# Side-chain replacements in an antibody Fv modelled against a DUF222 protein

The target was a DUF222 domain-containing protein from Actinomycetes.

Target sequence: MSRSEGRPTLVRATDAAAGLKSGTWESVHALAVLAMVSRDSSVLERAHTTAAGLKPGTWESVVALARLAEAEQDLGSIA

Starting heavy chain (HC) and light chain (LC), each numbered sequentially: VH: QVQLKQSGPGLVQPSQSLSITCTVSGFSLTDFGVHWVRQSPGKGLEWLGVIFENGDTTYNTPFTSRLSINKDNSKSQVFFKMNSLQSNDTAIYYCARPSRYFKGVMDYWGQGTLVTVSA VL: DILLTQSPVILSVSPGERVSFSCRASQSVDVYLHWYQQRTNGSPRLLIKYVSTLESGIPSRFSGSGSGTDFTLSINSVESEDIADYYCQQHKTAPLTFGAGTKLELK

Folding the sequences together gives this model.
Amino acid sequence: MSRSEGRPTLVRATDAAAGLKSGTWESVHALAVLAMVSRDSSVLERAHTTAAGLKPGTWESVVALARLAEAEQDLGSIA
Amino acid sequence: QVQLKQSGPGLVQPSQSLSITCTVSGFSLTDFGVHWVRQSPGKGLEWLGVIFENGDTTYNTPFTSRLSINKDNSKSQVFFKMNSLQSNDTAIYYCARPSRYFKGVMDYWGQGTLVTVSA
Amino acid sequence: DILLTQSPVILSVSPGERVSFSCRASQSVDVYLHWYQQRTNGSPRLLIKYVSTLESGIPSRFSGSGSGTDFTLSINSVESEDIADYYCQQHKTAPLTFGAGTKLELK
């Protein structure tokens, strides 16, 4: 697959997200932000799946879960 | 193993009330709301309302005066009541669970309750 | 209320053919457009949420595309089990509304 120079930043972010290691709160945070910007429900779903496999209780988990909650309100709630 | 099982009458006289109980399993009503949707030949699929996890309800505007949705979390039951039925209320009535993170889509549906309002 | 117009009313195809279902909204629903399948005597079944996200357990031959007001559900190779009615639904604006459906049948 060739990549054209000057691809939109959002496309570049989406492509980079494919390489995120699952199983970290940093990944949850990044995916939550990407879901909101891309408006892609599959990204939000991946963020939730990643978070479900992790044990909360750290500062990193609080920040990531707060961002995930924000993404839920933005994309997942009823108006 | 998520299931929504519906009860209620098959035949209703005009001006009478409709009551349907939706009994859920495989999830808790403290974690999920329940939507109600009916399907008729004339109007197709029509959203009636929702009861949220916290017990708040939102009804579709034409039904606000005659629709009441309640629940009992401990019994895993949602109660649908609609008053003053007429012949154009003949439909299949469904309860449905929203997706966990996408509350405007319904990922599990009851089997439906056919309600016929005699002429 | 947002009106969803589905076309055509009936699609007749042979097994193995590609088929597309159209849903048009009376005003933008952004990405808040979903697709359901309903087989004869069955309850609706969620296929695709948010335009293009395939629900778990749904075969990969199903796909969705579009945005704003124009949306398409596609089956790239129809199988006999796909014979059903197909509905779009929006939740951008309450009340939630559904299209009138498209019936898929075999020739």

All structures and changes in binding described here were predicted by computation, not measured.

## 1. HC H35I

In predicted binding, the HC H35I mutant underperformed the template (the best design so far, here the starting Fv). The histidine had only grazed target I78, and the mutant could not be placed reliably, so the contacts did not explain the loss.

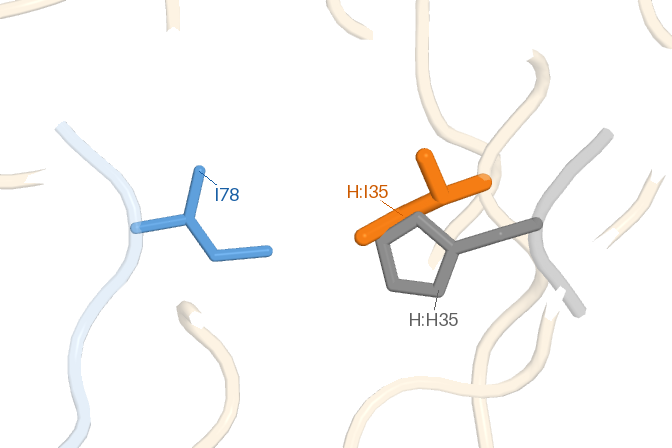
HC H35I near target I78, with the old side chain in gray, the new one in orange and the target in blue. The close-ups each come from a single predicted structure, whose polar contacts are dashed; the text goes by what most predictions agree on, which may be fewer bonds.

## 2. HC Y101A, LC D30Q and LC Y50F

With HC Y101A, LC D30Q and LC Y50F, predicted affinity fell far below the template's. HC Y101 had rested on target H48, LC D30 had formed a salt bridge with target R39, and LC Y50 had packed against target S41 and L75 while hydrogen-bonding to the L75 backbone. No dependable complex emerged, and the effects of losing a ring, a charge and a hydroxyl could not be separated.

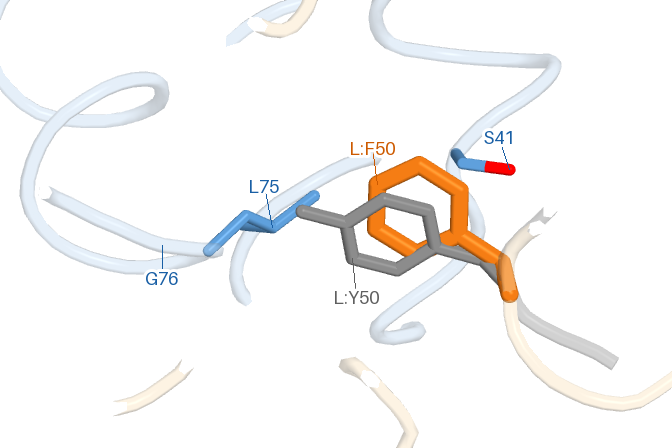
LC Y50F beside target S41, L75 and G76.

## 3. LC V31Y and LC Y50S

The mutant carrying LC V31Y and Y50S was predicted to be a much weaker binder than the template. LC V31 had lightly touched target R39 and L75. The new contacts were uncertain, but tyrosine may have crowded this spot, or serine may have been too small to cover target L75 as LC Y50 had.

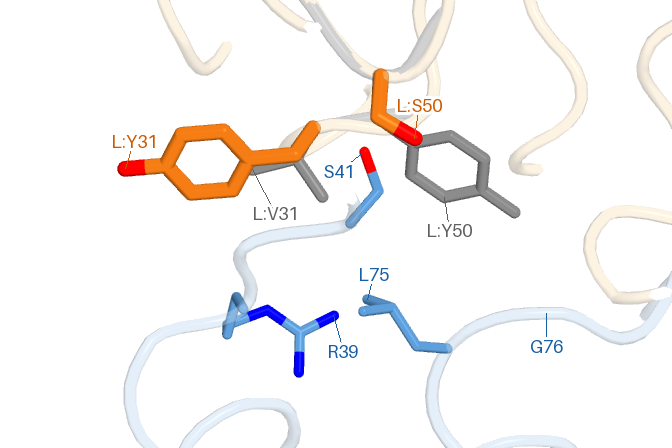
LC V31Y and Y50S overlaid on the template's pose, with target R39, S41 and L75.

## 4. HC F102P

With HC F102P, modelled association seemed to deteriorate sharply. This phenylalanine, in the third HC binding loop, had lain against S41, L44 and E45 on a target helix, whereas the mutant found no convincing position. Proline probably gave up that broad packing surface and may also have distorted the loop.

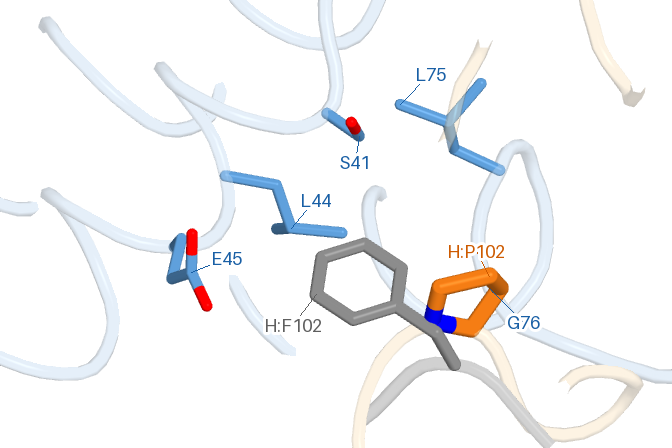
HC F102P overlaid on the template's pose, with target S41, L44 and E45.

## 5. HC F52W, HC Y101W and HC F102P

For HC F52W, Y101W and F102P together, the prediction was far worse binding. HC F52 had brushed target I78, and HC Y101 had met target H48, but neither tryptophan could be located with confidence. Since the proline had been very damaging alone, little could be learned about the larger rings.

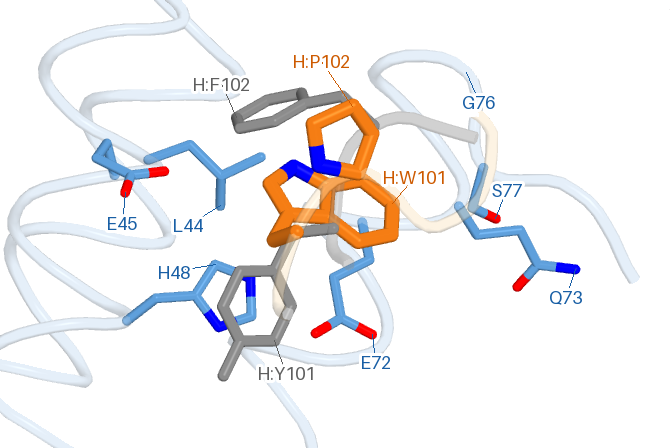
HC Y101W and F102P near target L44, E45, H48 and E72.

## 6. HC Y101E, HC K103V and LC Y50N

Compared with the template, the mutant carrying HC Y101E, HC K103V and LC Y50N showed a large loss of computed affinity. HC K103 had packed against target I78 and shared a backbone-to-backbone hydrogen bond with target G76. Valine could in principle keep such a bond, so lost side-chain packing at any of these sites was a plausible cause, although the new interface was unresolved.

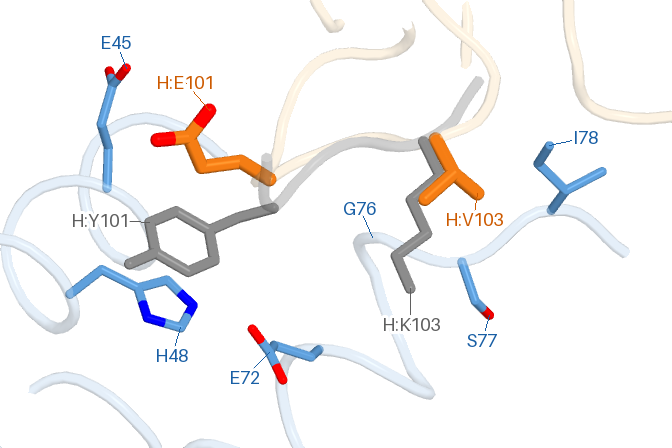
HC Y101E and K103V overlaid on the template's pose, with target H48, E72, G76 and I78.

## 7. LC Y50R

The LC Y50R mutant's predicted binding fell well short of the template's. The tyrosine's contacts with target S41 and L75 gave way to no clear arrangement. A flexible, charged arginine presumably could not reproduce the ring's combination of packing and hydrogen bonding.

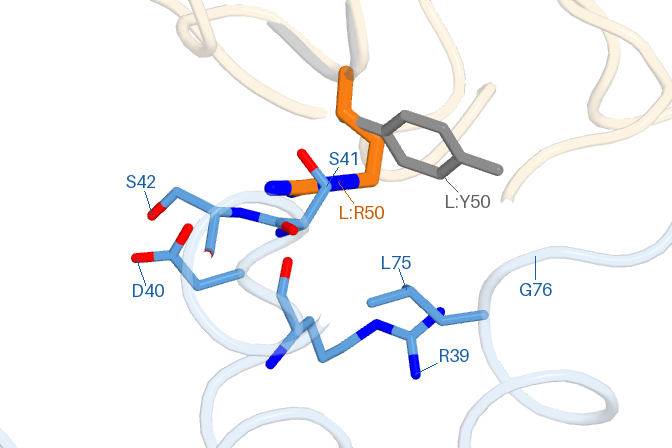
LC Y50R overlaid on the template's pose, with target R39, D40, S41 and L75.

## 8. LC Y32R

For LC Y32R, expected affinity dropped relative to the template. The tyrosine had hydrogen-bonded to target R39 and leaned on target L75. Arginine may have been repelled by target R39, though the mutant's geometry was too uncertain to show this.

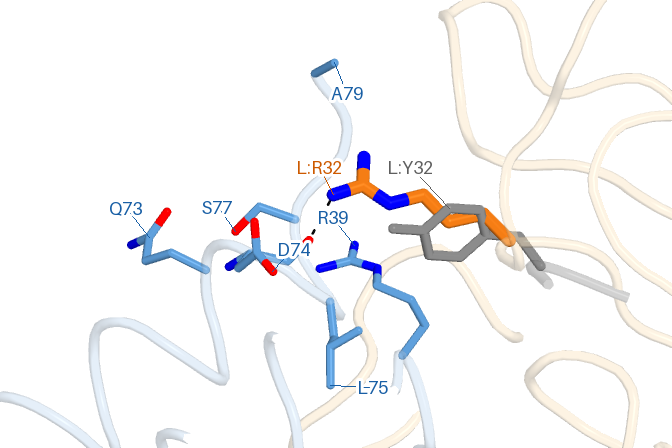
LC Y32R near target R39, D74 and L75.

## 9. LC V31D

The LC V31D mutant was a weaker predicted binder than the template. Valine's marginal contact with target R39 and L75 offered little explanation, and no trustworthy model showed aspartate pairing with that arginine. The site may have favored a compact nonpolar side chain.

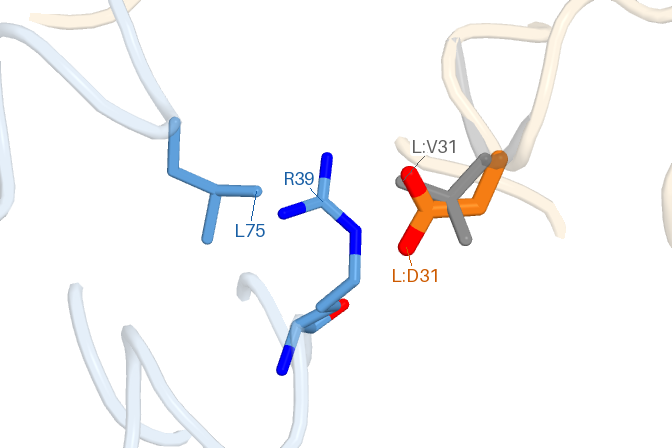
LC V31D overlaid on the template's pose, with target R39 and L75.

## 10. HC F102Y, LC V31D and LC Y50N

With HC F102Y, LC V31D and LC Y50N, computed association appeared to worsen greatly, and the binding mode was undefined. LC V31D had been unfavorable alone, and asparagine removed the ring that had covered target S41 and L75. Whether HC position 102 tolerated an added hydroxyl therefore stayed open.

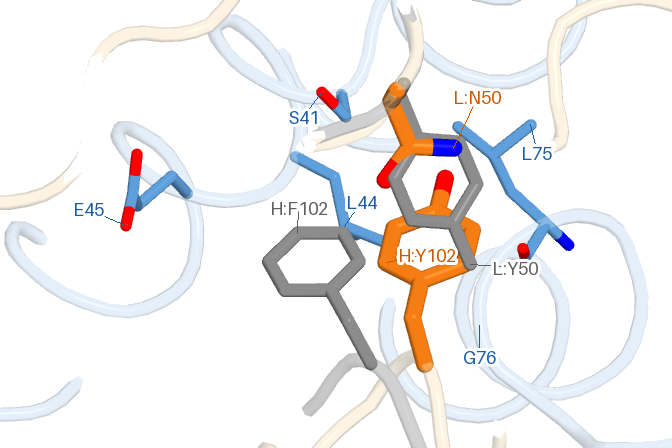
HC F102Y and LC Y50N overlaid on the template's pose, with target S41, L44, E45 and L75.

## 11. HC F52Y, LC D30E and LC Y32R

For HC F52Y, LC D30E and LC Y32R, the computed verdict was much poorer binding. The original residues had met target I78, R39 and L75, but no firm contacts could be assigned to their replacements. The loss exceeded that from LC Y32R alone, suggesting that one or both of the others added a cost in this setting.

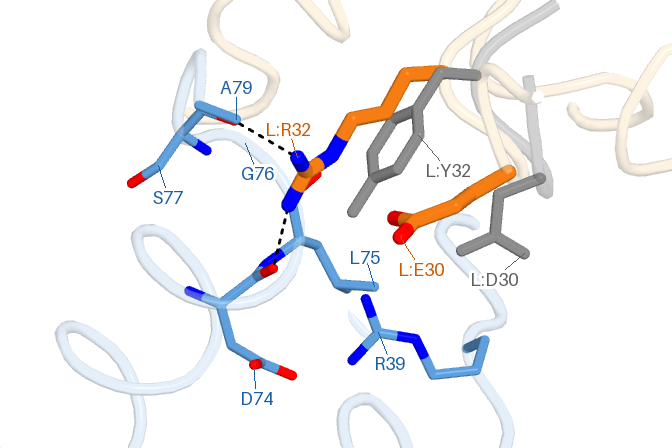
LC D30E and Y32R near target R39, D74 and L75.

## 12. HC Y101T, LC Y50E and LC T53Q

Against the template, the mutant with HC Y101T, LC Y50E and LC T53Q showed a steep loss of predicted affinity. LC T53 had hydrogen-bonded to target S41 and sat against target S42. No reliable complex showed whether glutamine could do likewise, and removing the two tyrosines might itself have accounted for the result.

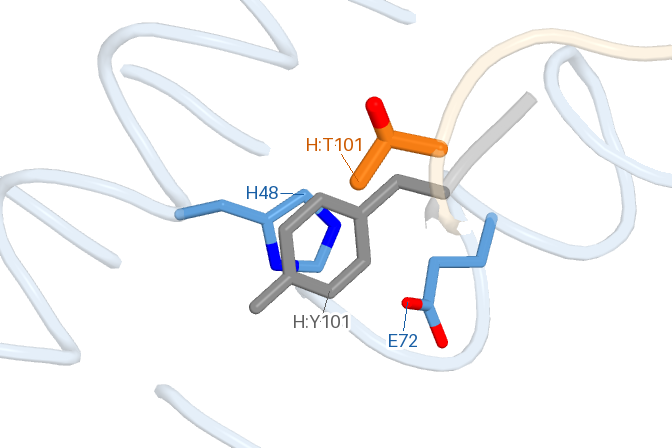
HC Y101T overlaid on the template's pose, with target H48 and E72.

## 13. LC K49Y

The LC K49Y mutant greatly underperformed the template in modelled binding. Although a framework residue, the lysine had formed a salt bridge with target E45, which also lay near the like-charged LC E55. The mutant settled into no credible pose, perhaps because tyrosine both removed an attraction and left that repulsion uncompensated.

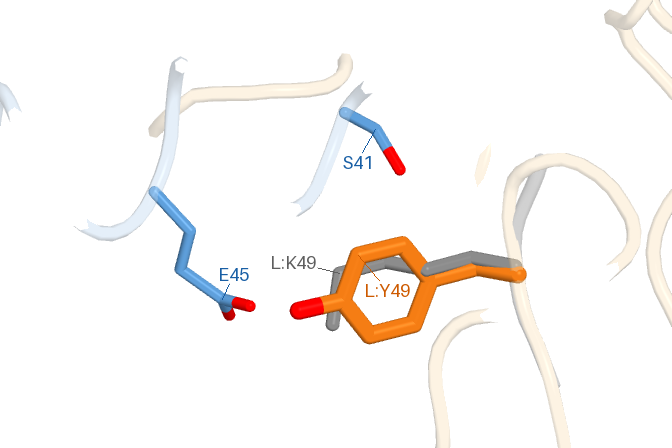
LC K49Y overlaid on the template's pose, with target S41 and E45.

## 14. LC V31E

For LC V31E, predicted affinity fell steeply relative to the template, still the starting Fv. Valine's faint contacts with target R39 and L75 did not explain so large a change, and glutamate's could not be established. As with aspartate, charge may have disturbed a site suited to a small hydrophobic residue.

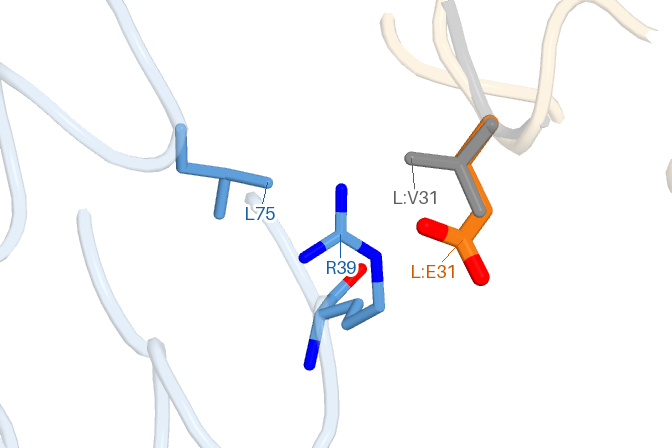
LC V31E overlaid on the template's pose, with target R39 and L75.

## 15. LC D30E and LC S52K

The mutant carrying LC D30E and S52K was a stronger predicted binder than the template and took its place. LC E30 lost the aspartate's salt bridge to target R39 and made no lasting contact. LC K52 formed a salt bridge with target D40, where serine had lacked a stable partner. The new ion pair plausibly outweighed the old, although neither replacement was tested alone.

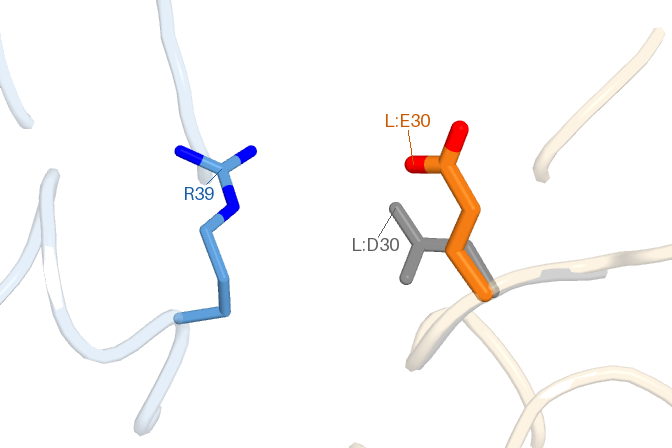
LC D30E shown with target R39.

## 16. LC T53N

With LC T53N, modelled association seemed to improve on the new template, and this replacement was also carried forward. Asparagine kept threonine's hydrogen bond to target S41 and its packing against target S42, and added a hydrogen bond to target E45. Its longer-reaching amide probably suited this polar patch. Elsewhere, HC F52 now packed against target I78.

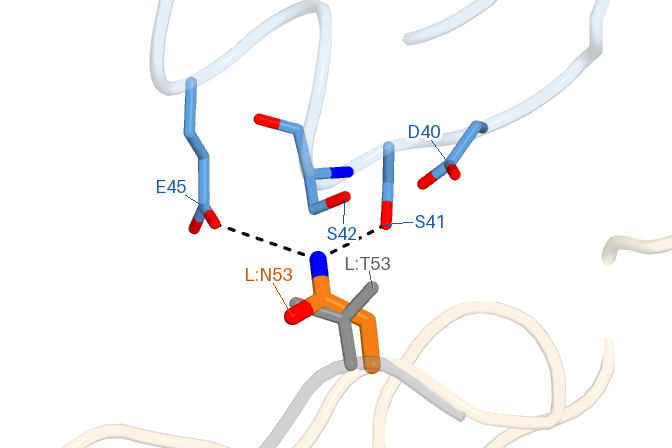
LC T53N beside target S41, S42 and E45.

## 17. HC F32L, HC P98I and LC L96Q

For HC F32L, HC P98I and LC L96Q, the prediction was better binding than the template's, and all three were kept. Neither HC position touched the target consistently before or after, and LC Q96 gained only a glancing contact with target I78. HC Y101, however, acquired packing against target E72. An indirect adjustment of the loops was possible, but no single replacement could be credited.

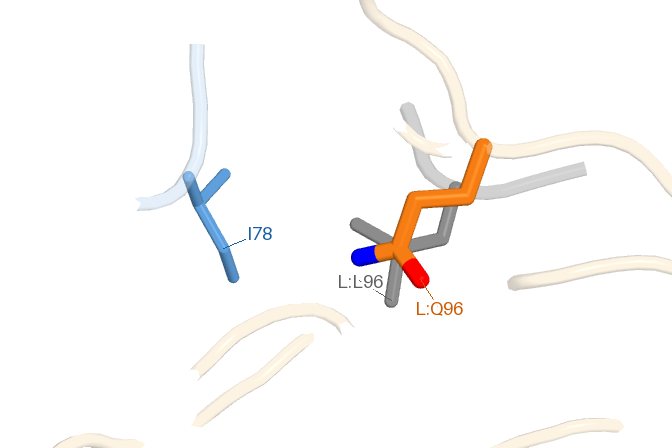
LC L96Q near target I78.

## What the predictions favored

Mutant 17 was the best design overall, combining HC F32L and P98I with LC D30E, S52K, T53N and L96Q. It was predicted to bind far better than the starting Fv, and its interface was modelled with moderate confidence.

Final sequences: VH: QVQLKQSGPGLVQPSQSLSITCTVSGFSLTDLGVHWVRQSPGKGLEWLGVIFENGDTTYNTPFTSRLSINKDNSKSQVFFKMNSLQSNDTAIYYCARISRYFKGVMDYWGQGTLVTVSA VL: DILLTQSPVILSVSPGERVSFSCRASQSVEVYLHWYQQRTNGSPRLLIKYVKNLESGIPSRFSGSGSGTDFTLSINSVESEDIADYYCQQHKTAPQTFGAGTKLELK

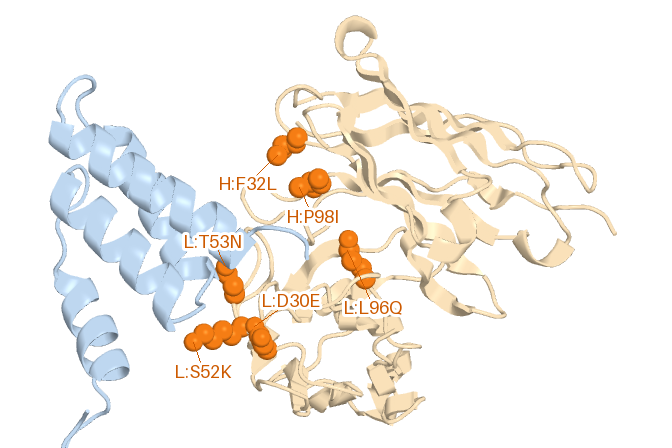
The final complex, with the target in pale blue, the binder in pale orange and side chains that differ from the start as orange spheres.

The predictions favored an aromatic core: HC F102 against target S41, L44 and E45, and tyrosines at LC 32 and 50 that both covered target L75 and made hydrogen bonds. Single replacements supported each of these positions. HC Y101 on target H48 and E72, and HC F52 and K103 on target I78, extended the interface, but were varied only in combinations.

Around this core, the preferred design answered the target's acidic residues with lysines, LC K49 for target E45 and LC K52 for target D40, and used an amide at LC 53 to link target S41 and E45. The salt bridge from LC 30 was dispensable, at least alongside LC K52. The predictions argued against proline at HC 102, arginine at LC 32 or 50, tyrosine at LC 49, isoleucine at HC 35, and acidic residues at LC 31, where valine ultimately packed against target R39.